Redesigning a nanobody against a sugar fermentation stimulation protein homolog

The surface this nanobody covers is made mostly of loops, with some strand and helix residues among them. It belongs to a sugar fermentation stimulation protein homolog from Cyanothece sp. All structures and binding outcomes here are computed, and none is measured.

Target sequence: MAEWIYQYPPLLAGTLLQRYKRFFADIELESGEVITAHCPNTGPMTGISTPGSRVQVSRSNNPNRKLAYTWEMIQVEDTEPTWVGVNTGLPNQVTKLVLAAHLIPELGDYDQIRFEVPYGSEKSRVDFLLTGSDRPPTYVEVKSTTWTKGQLALFPDTVTTRGQKHIRELMALLPAHQAVMLYFINRGDCHQFAPGESADPVYAQLLRTAVAAGLQVLPCRFEITPEGICYLGLADLVL

Starting nanobody: QVQLVESGGGLVQPGRSLRLSCAASGYDFDDFSFAWYRQAPGKQRELVASIFPDGDTDYADSVKGRFTISRDNGKNTVYLQMNSLKPEDTAVYYCNVLDLDYWGQGTQVTVSS

Computed backbone of the complex, before any changes:
């Protein structure tokens, strides 16, 4: 029996007909009904939006939503058939559960987790702050990725001036505090992680500089299934 | 948490212009995609325009050439410039964060003689 850190609500299986306007997905459910689902990933979705692919959708009970369905995952065959999470709102929620369950021993012991904590210059908030009695505060920023070349997960897939700012702000906390960049690899078929040099060479150089200054990088692997999400441990970091 | 506050609605004569603003309180504004929707009385809410972090935009056919969506990442603000307004543009206009499906409370635009 798989041990899920996150369990999906009951999902509906279907086939992707098309993604359009970057946030709509037309999906034929197994019932034959064609629905339009909200696509939370508004990025390029390179390699993970091929029409005809198997998908899973969730149904929202929120009456204020315009679209009742959310596109949750797609099956790809880059190296082997693999479910890839496409709900970009989920990685922080899953990471919260992972931290609460202490599944990442590289983070050491902590007894408090705070969320969305202001830090650095104004307007910046870190995703998580870990604290404990005999340790410096640990600032954790989460980035998710679905972009791969083979089994190598890559982030970012486009220039991200916001991501560059986050690295600089995390680096400024060192060495007085601990700083972590956690990469949520939203697919189980990647065993390595690297910065996406071809998409954002400035980001890649900043990440290397920050690691040399003491930034911890945790490229976390996750198995995505229609039943739930499992933490698989760390991918190898390739700088 | 993202919060959205629309402003700039009002009563205007046909052929005139308005600019709507959507101020987003938040820290990931540069990474988010935004849209303007509108809802006329007795009608379903319809997509008007969308803008993405890479600067790409899209428009409903009924507003192409008259409306322009834009963003100012320095001010965490999304704009809708509405030119050559027609009575059929009368609606409540809503700002939406596409990535999170968060909505503002809306601002009324009335185009009338």
């Amino acid at each position: 029996m798989a041990e899920w850190i996150y369990q999906y609500p009951p999902l509906l299986a279907g086939t992707l007909l098309q993604r359009y306007k970057r946030f709509f997905a037309d999906i034929e459910l197994e019932s034959g009904e064609v629905i339009t689902a909200h696509c939370p990933n508004t990025g390029p979705m390179t390699g993970i939006s091929t029409p005809g692919s198997r998908v899973q959708v969730s149904r929202s009970n929120n009456p204020n939503r315009k679209l009742a369905y959310t596109w949750e995952m797609i099956q790809v065959e880059d190296t082997e058939p693999t479910w890839v999470g496409v709900n970009t709102g989920l990685p922080n929620q899953v990471t919260k559960l992972v931290l609460a369950a202490h599944l990442i021993p590289e983070l050491g012991d902590y007894d408090q987790i705070r969320f969305e904590v202001p830090y650095g210059s104004e307007k910046s908030r870190v995703d998580f702050l870990l604290t404990g009695s005999d340790r410096p505060p640990t600032y954790v920023e989460v980035k998710s990725t679905t972009w791969t070349k083979g089994q190598l997960a890559l982030f970012p897939d486009t220039v991200t001036t916001r991501g560059q700012k986050h690295i600089r702000e995390l680096m400024a906390l060192l060495p007085a505090h601990q700083a972590v960049m956690l990469y949520f690899i939203n697919r189980g078929d990647c065993h390595q992680f690297a910065p996406g040099e071809s998409a954002d060479p400035v980001y890649a150089q900043l990440l290397r500089t920050a690691v040399a200054a003491g930034l911890q990088v945790l490229p976390c692997r996750f198995e995505i299934t229609p039943e739930g999400i499992c933490y698989l441990g760390l991918a190898d970091l390739v700088l | 948490q993202v919060q959205l506050v629309e402003s700039g609605g009002g009563l205007v004569q046909p052929g005139r212009s308005l600019r709507l603003s959507c101020a987003a309180s938040g820290y990931d504004f540069d990474d988010f995609s935004f849209a303007w929707y509108r809802q006329a009385p007795g009608k379903q809410r319809e997509l008007v325009a969308s803008i993405f972090p890479d600067g790409d935009t899209d428009y409903a056919d009924s507003v192409k050439g008259r409306f322009t969506i834009s963003r100012d990442n320095g001010k965490n603000t999304v704009y809708l410039q509405m030119n050559s307004l027609k009575p059929e543009d009368t609606a409540v206009y809503y700002c939406n964060v596409l990535d999170l499906d968060y909505w503002g409370q809306g601002t009324q635009v009335t185009v009338s003689s």

Residues are numbered sequentially along each chain, not by an antibody scheme. Changes are always in the nanobody, and each trial is compared with the parent sequence, the best design so far.

In CDR2, F52 rests against target R22, F23 and T42, and in CDR3, D101 forms a salt bridge with target R65. Does F52D/D101Q favour or disfavour the predicted complex?

Result: Strongly disfavoured, with no reliable binding pose. Losing the aromatic ring, the charge pair or both could be responsible.

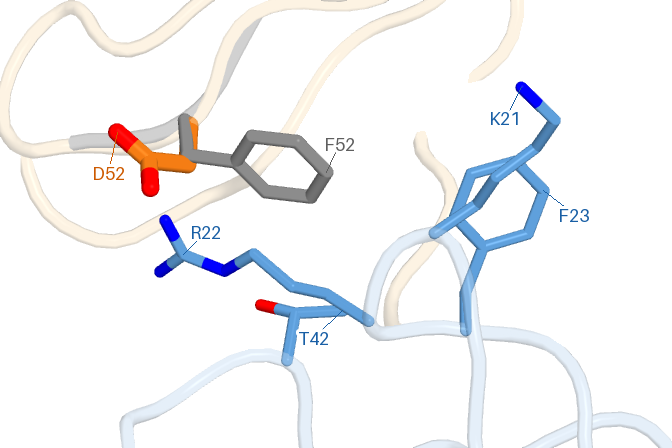
F52D overlaid on the parent pose near target R22, F23 and T42, with the old side chain gray, the new one orange and target residues blue. Here and below, any dashes link polar atoms that lie close in one sampled model; only those that persist from model to model count as bonds in the text.

Y27 in CDR1 touches target E116, R125 and R162, while D54 in CDR2 pairs with target R22, which F52 also meets. Is Y27R/F52W/D54K predicted to be beneficial, detrimental or neutral?

Result: Highly detrimental, and the pose is uncertain. The new positive charges may be repelled by the target's arginines, or tryptophan may be too bulky.

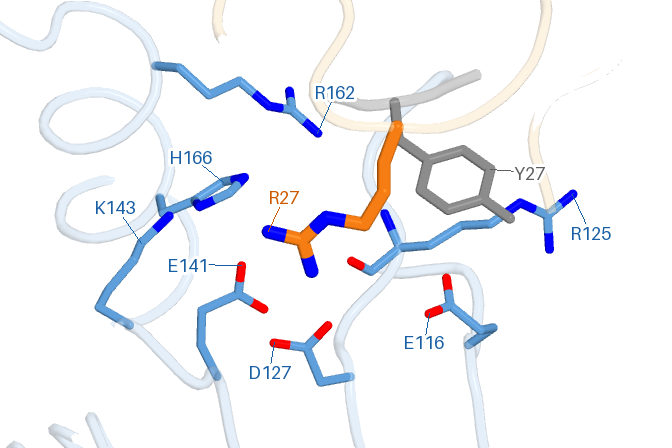
Y27R overlaid on the parent pose near target E116, R125 and R162.

In CDR3, L98 lies against target F23 and hydrogen-bonds through its backbone to target H38, while D99 hydrogen-bonds to target T42. Does modelled binding get worse or better when these change along with Y27, in Y27L/L98Y/D99V?

Result: Much worse, most likely. No dependable pose emerges. Leucine and valine cannot make the old side-chain hydrogen bonds, and tyrosine may crowd position 98.

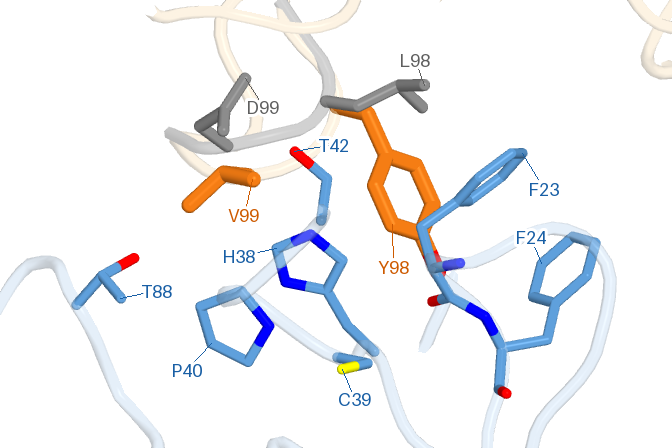
L98Y/D99V overlaid on the parent pose near target F23, H38 and T42.

The hydroxyl of Y27 can hydrogen-bond to target E116, and the ring of F52 meets target F23. How is predicted binding affected by Y27F/F52S?

Result: Very negatively, leaving no trustworthy pose. Serine offers little packing surface and phenylalanine lacks the hydroxyl, so either change may contribute.

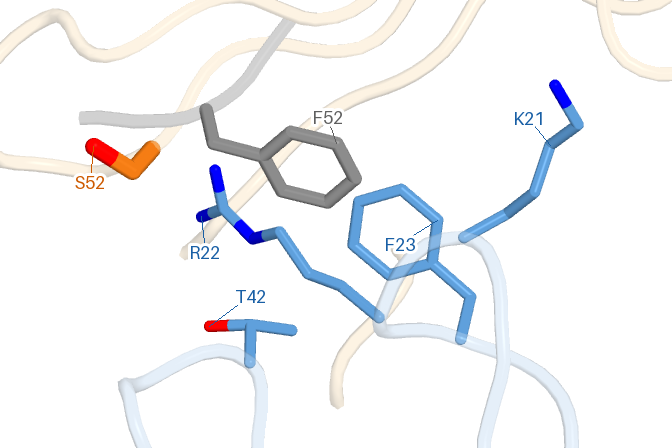
F52S near target R22, F23 and T42.

D31 in CDR1 lies against target R162, and D58 in CDR2 forms a salt bridge with target K21. Does D31Q/D58E lose or gain predicted affinity?

Result: It loses a great deal, and the model cannot place it confidently. Both side chains lengthen and one loses its charge, which may upset the fit to these basic residues.

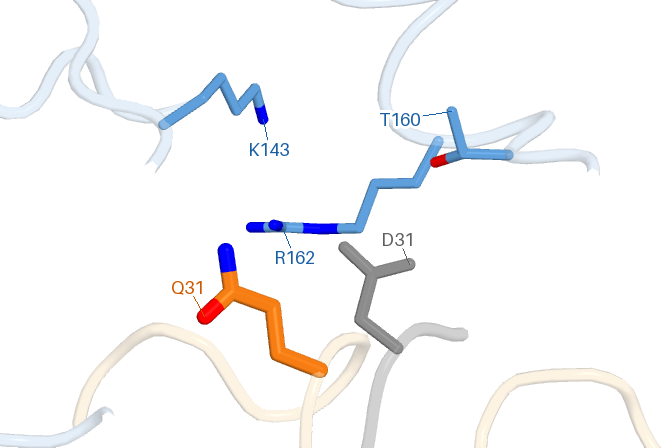
D31Q near target K143, T160 and R162.

L98 supplies a nonpolar partner for target F23. Is the modelled complex favoured or disfavoured by L98R?

Result: Strongly disfavoured, with no reliable pose. This single change suggests that a long, charged side chain is poorly suited to the space beside F23.

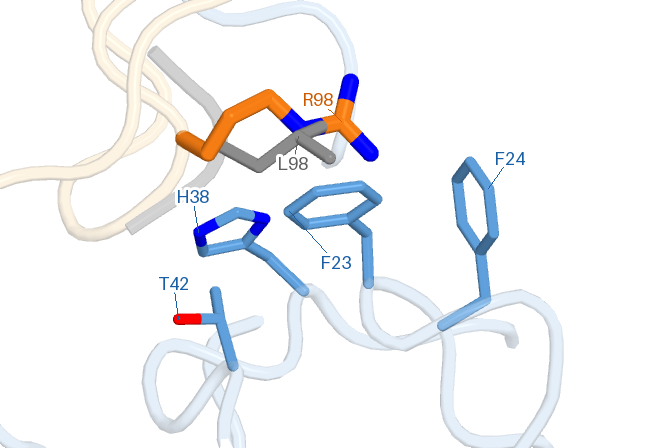
L98R near target F23, F24 and H38.

L100 in CDR3 has no lasting target contact, while D101 pairs with target R65. Which label fits the prediction for L100R/D101E: beneficial, detrimental or neutral?

Result: Beneficial, and this becomes the parent sequence. R100 hydrogen-bonds to target T88 and touches G89. E101 keeps the salt bridge and also meets target H38, and D99 now sits snugly against target T42. Longer reach probably helps, though neither change is tested alone.

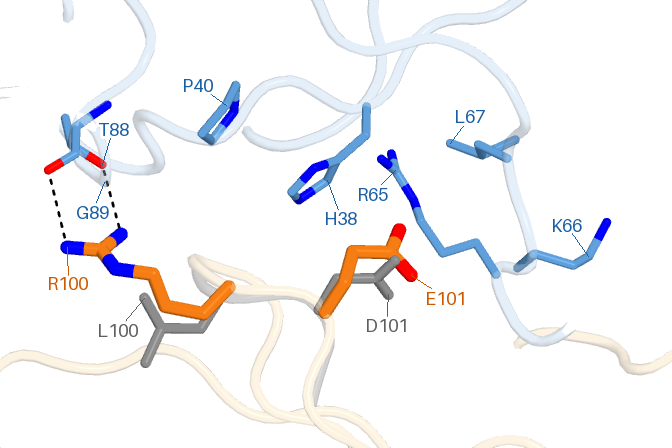
L100R/D101E near target H38, R65, T88 and G89.

S33 in CDR1 hydrogen-bonds to target T42, D54 pairs with target R22, and Y59 in CDR2 grazes target K21. Is binding expected to get worse or better with S33G/D54T/Y59M?

Result: Much worse, with the pose in doubt. Giving up both a hydroxyl and a negative charge is a plausible cause.

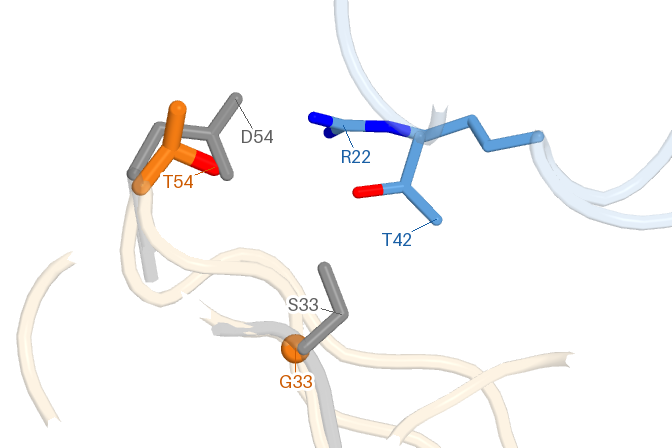
S33G/D54T overlaid on the parent pose near target R22 and T42.

D30 and D31 in CDR1 both touch target R162, D31 now through a salt bridge, and L98 meets target F23 and H38. How does D30E/D31G/L98I affect modelled binding?

Result: Positively, and all three changes carry forward. E30 forms a salt bridge with target K165, G31 only brushes R162, and I98 keeps leucine's contacts. The new charge pair or a more flexible loop may outweigh these losses at R162 and the loosened hold of S33 and D99 on target T42.

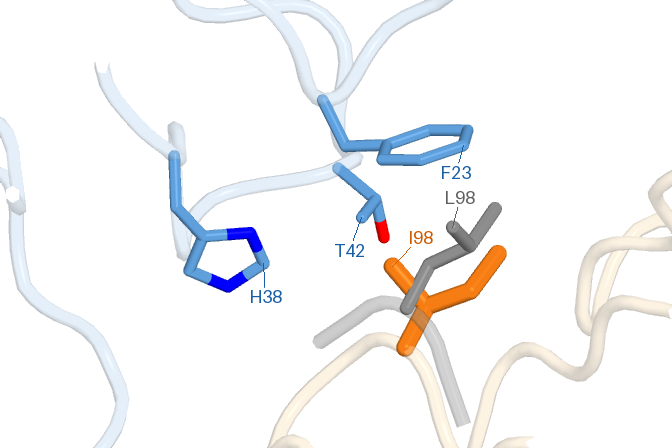
L98I near target F23, H38 and T42.

G31 makes only glancing contact with target R162. Does G31H lose or gain predicted affinity?

Result: It loses affinity. H31 lies against R162 and hydrogen-bonds to it, so the contacts do not explain the decline. The loop may prefer glycine's backbone freedom.

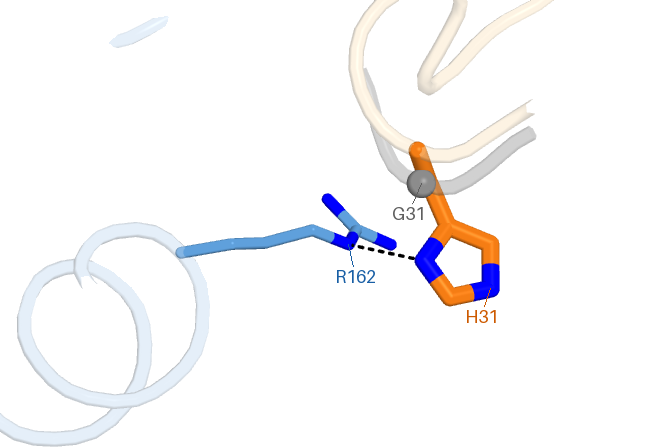
G31H beside target R162.

Y27 rests against target E116 and R125, while R100 now only skims target T88 and G89. Does Y27G/R100N favour or disfavour the predicted complex?

Result: Strongly disfavoured. G27 hardly reaches R125, and N100 has no steady partner. Lost packing may matter, as may a change in the shape of either loop.

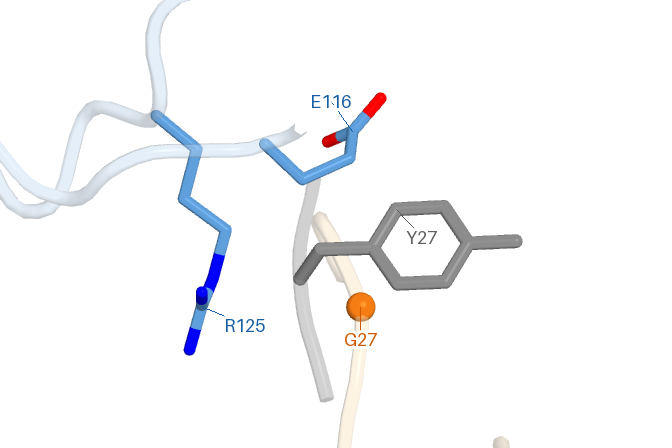
Y27G near target E116 and R125.

D56 in CDR2 forms a salt bridge with target R22, and Y27 still meets target E116 and R125. Is Y27L/D56W predicted to be beneficial, detrimental or neutral?

Result: Highly detrimental. L27 makes no lasting contact, and W56 lies against target K21 and R22 without pairing charges. S33 and I98 lose their hydrogen bonds to target T42 and H38, and E101 packs less against target R65, suggesting that the whole interface shifts.

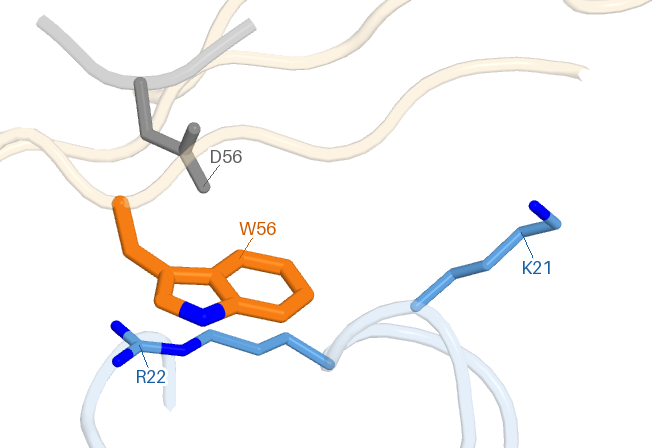
D56W near target K21 and R22.

G31 has no side chain to offer target R162 nearby. Does modelled binding get worse or better with G31A?

Result: Much worse, with no dependable pose. Bulk alone cannot explain this, since the larger histidine and aspartate both allow a pose. Backbone freedom may matter, with polar side chains partly compensating through their bonds to R162.

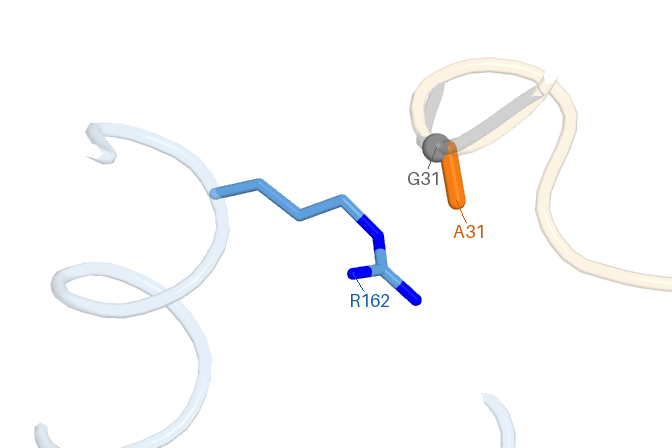
G31A overlaid on the parent pose beside target R162.

D99 now only grazes target H38, P40 and T42. How is predicted binding affected by D99E?

Result: Positively, giving a new parent sequence. E99 lies against T42 and hydrogen-bonds to it, probably because its extra methylene closes the gap. The gain comes even though Y27 loses its packing against target E116 and R125.

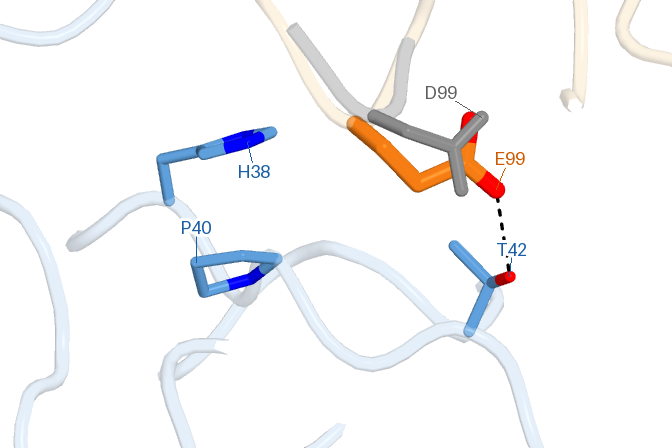
D99E near target H38, P40 and T42.

G31 and Y59 make only faint contact with target R162 and K21, respectively. Does G31W/Y59Q lose or gain predicted affinity?

Result: It loses heavily and has no convincing pose. This fits a preference for glycine at 31, though Y59Q may share the responsibility.

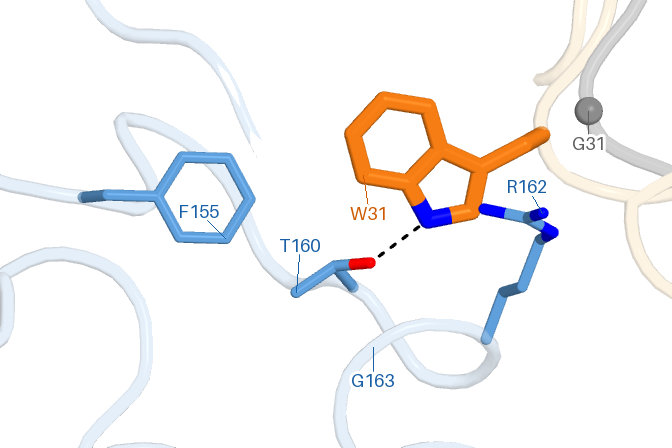
G31W near target F155, T160 and R162.

D58 pairs with target K21, and E99 holds target T42. Is the modelled complex favoured or disfavoured by D58S/E99D?

Result: Strongly disfavoured, with no reliable pose. The previous parent sequence has a defined pose with D99 and differs from this variant only by D58S, which points to the lost charge pair with K21.

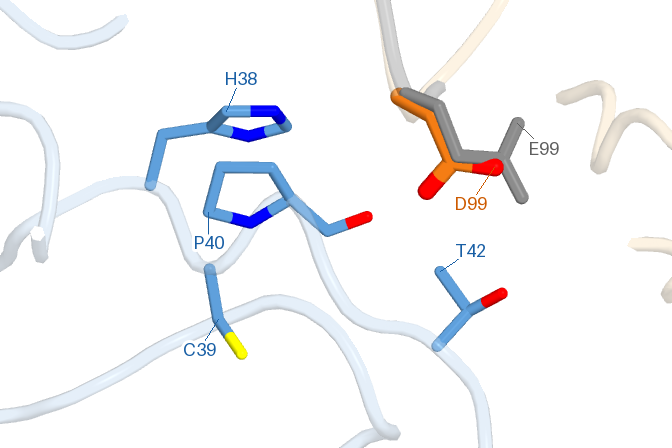
E99D overlaid on the parent pose near target H38, P40 and T42.

E30 meets target R162 and K165, F52 rests against target R22, F23 and T42, and I98 touches target F23 and H38. Is E30D/F52Y/I98Y predicted to be beneficial, detrimental or neutral?

Result: Highly detrimental, and the pose is uncertain. Aspartate may fall short of K165, or the tyrosines may crowd F23.

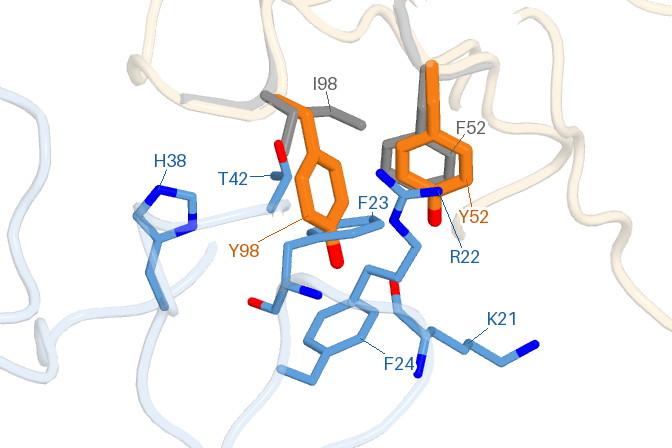
F52Y/I98Y overlaid on the parent pose near target R22, F23 and H38.

The best design overall carries D30E/D31G/L98I/D99E/L100R/D101E. It is predicted to bind far better than the start, with a confidently modelled interface.

Final nanobody: QVQLVESGGGLVQPGRSLRLSCAASGYDFEGFSFAWYRQAPGKQRELVASIFPDGDTDYADSVKGRFTISRDNGKNTVYLQMNSLKPEDTAVYYCNVIEREYWGQGTQVTVSS

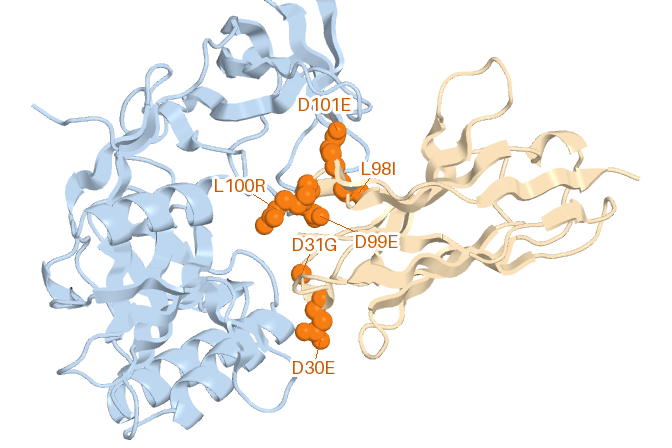
The final complex, with the target pale blue, the nanobody pale orange and the changed side chains as orange spheres.

The predictions favour acidic side chains facing this target's basic residues: nanobody D28 with target R162, E30 with K165, D54 and D56 with R22, D58 with K21, and E101 with R65. They also favour nonpolar packing around target F23, supplied by nanobody L47, F52 and I98. Target T42 takes hydrogen bonds from nanobody S33 and E99, where glutamate does better than aspartate. The nanobody's I98 backbone bonds to target H38, and its framework W103 to the backbone of target N64.

In the nanobody, the predictions advise against arginine at 98, against replacing G31 even to add a contact, and against removing the acids of CDR2. Every variant that replaces F52 or Y27 also fares far worse, though always with other changes present, and Y27 has no steady contact in the final model. Keeping both is the cautious choice.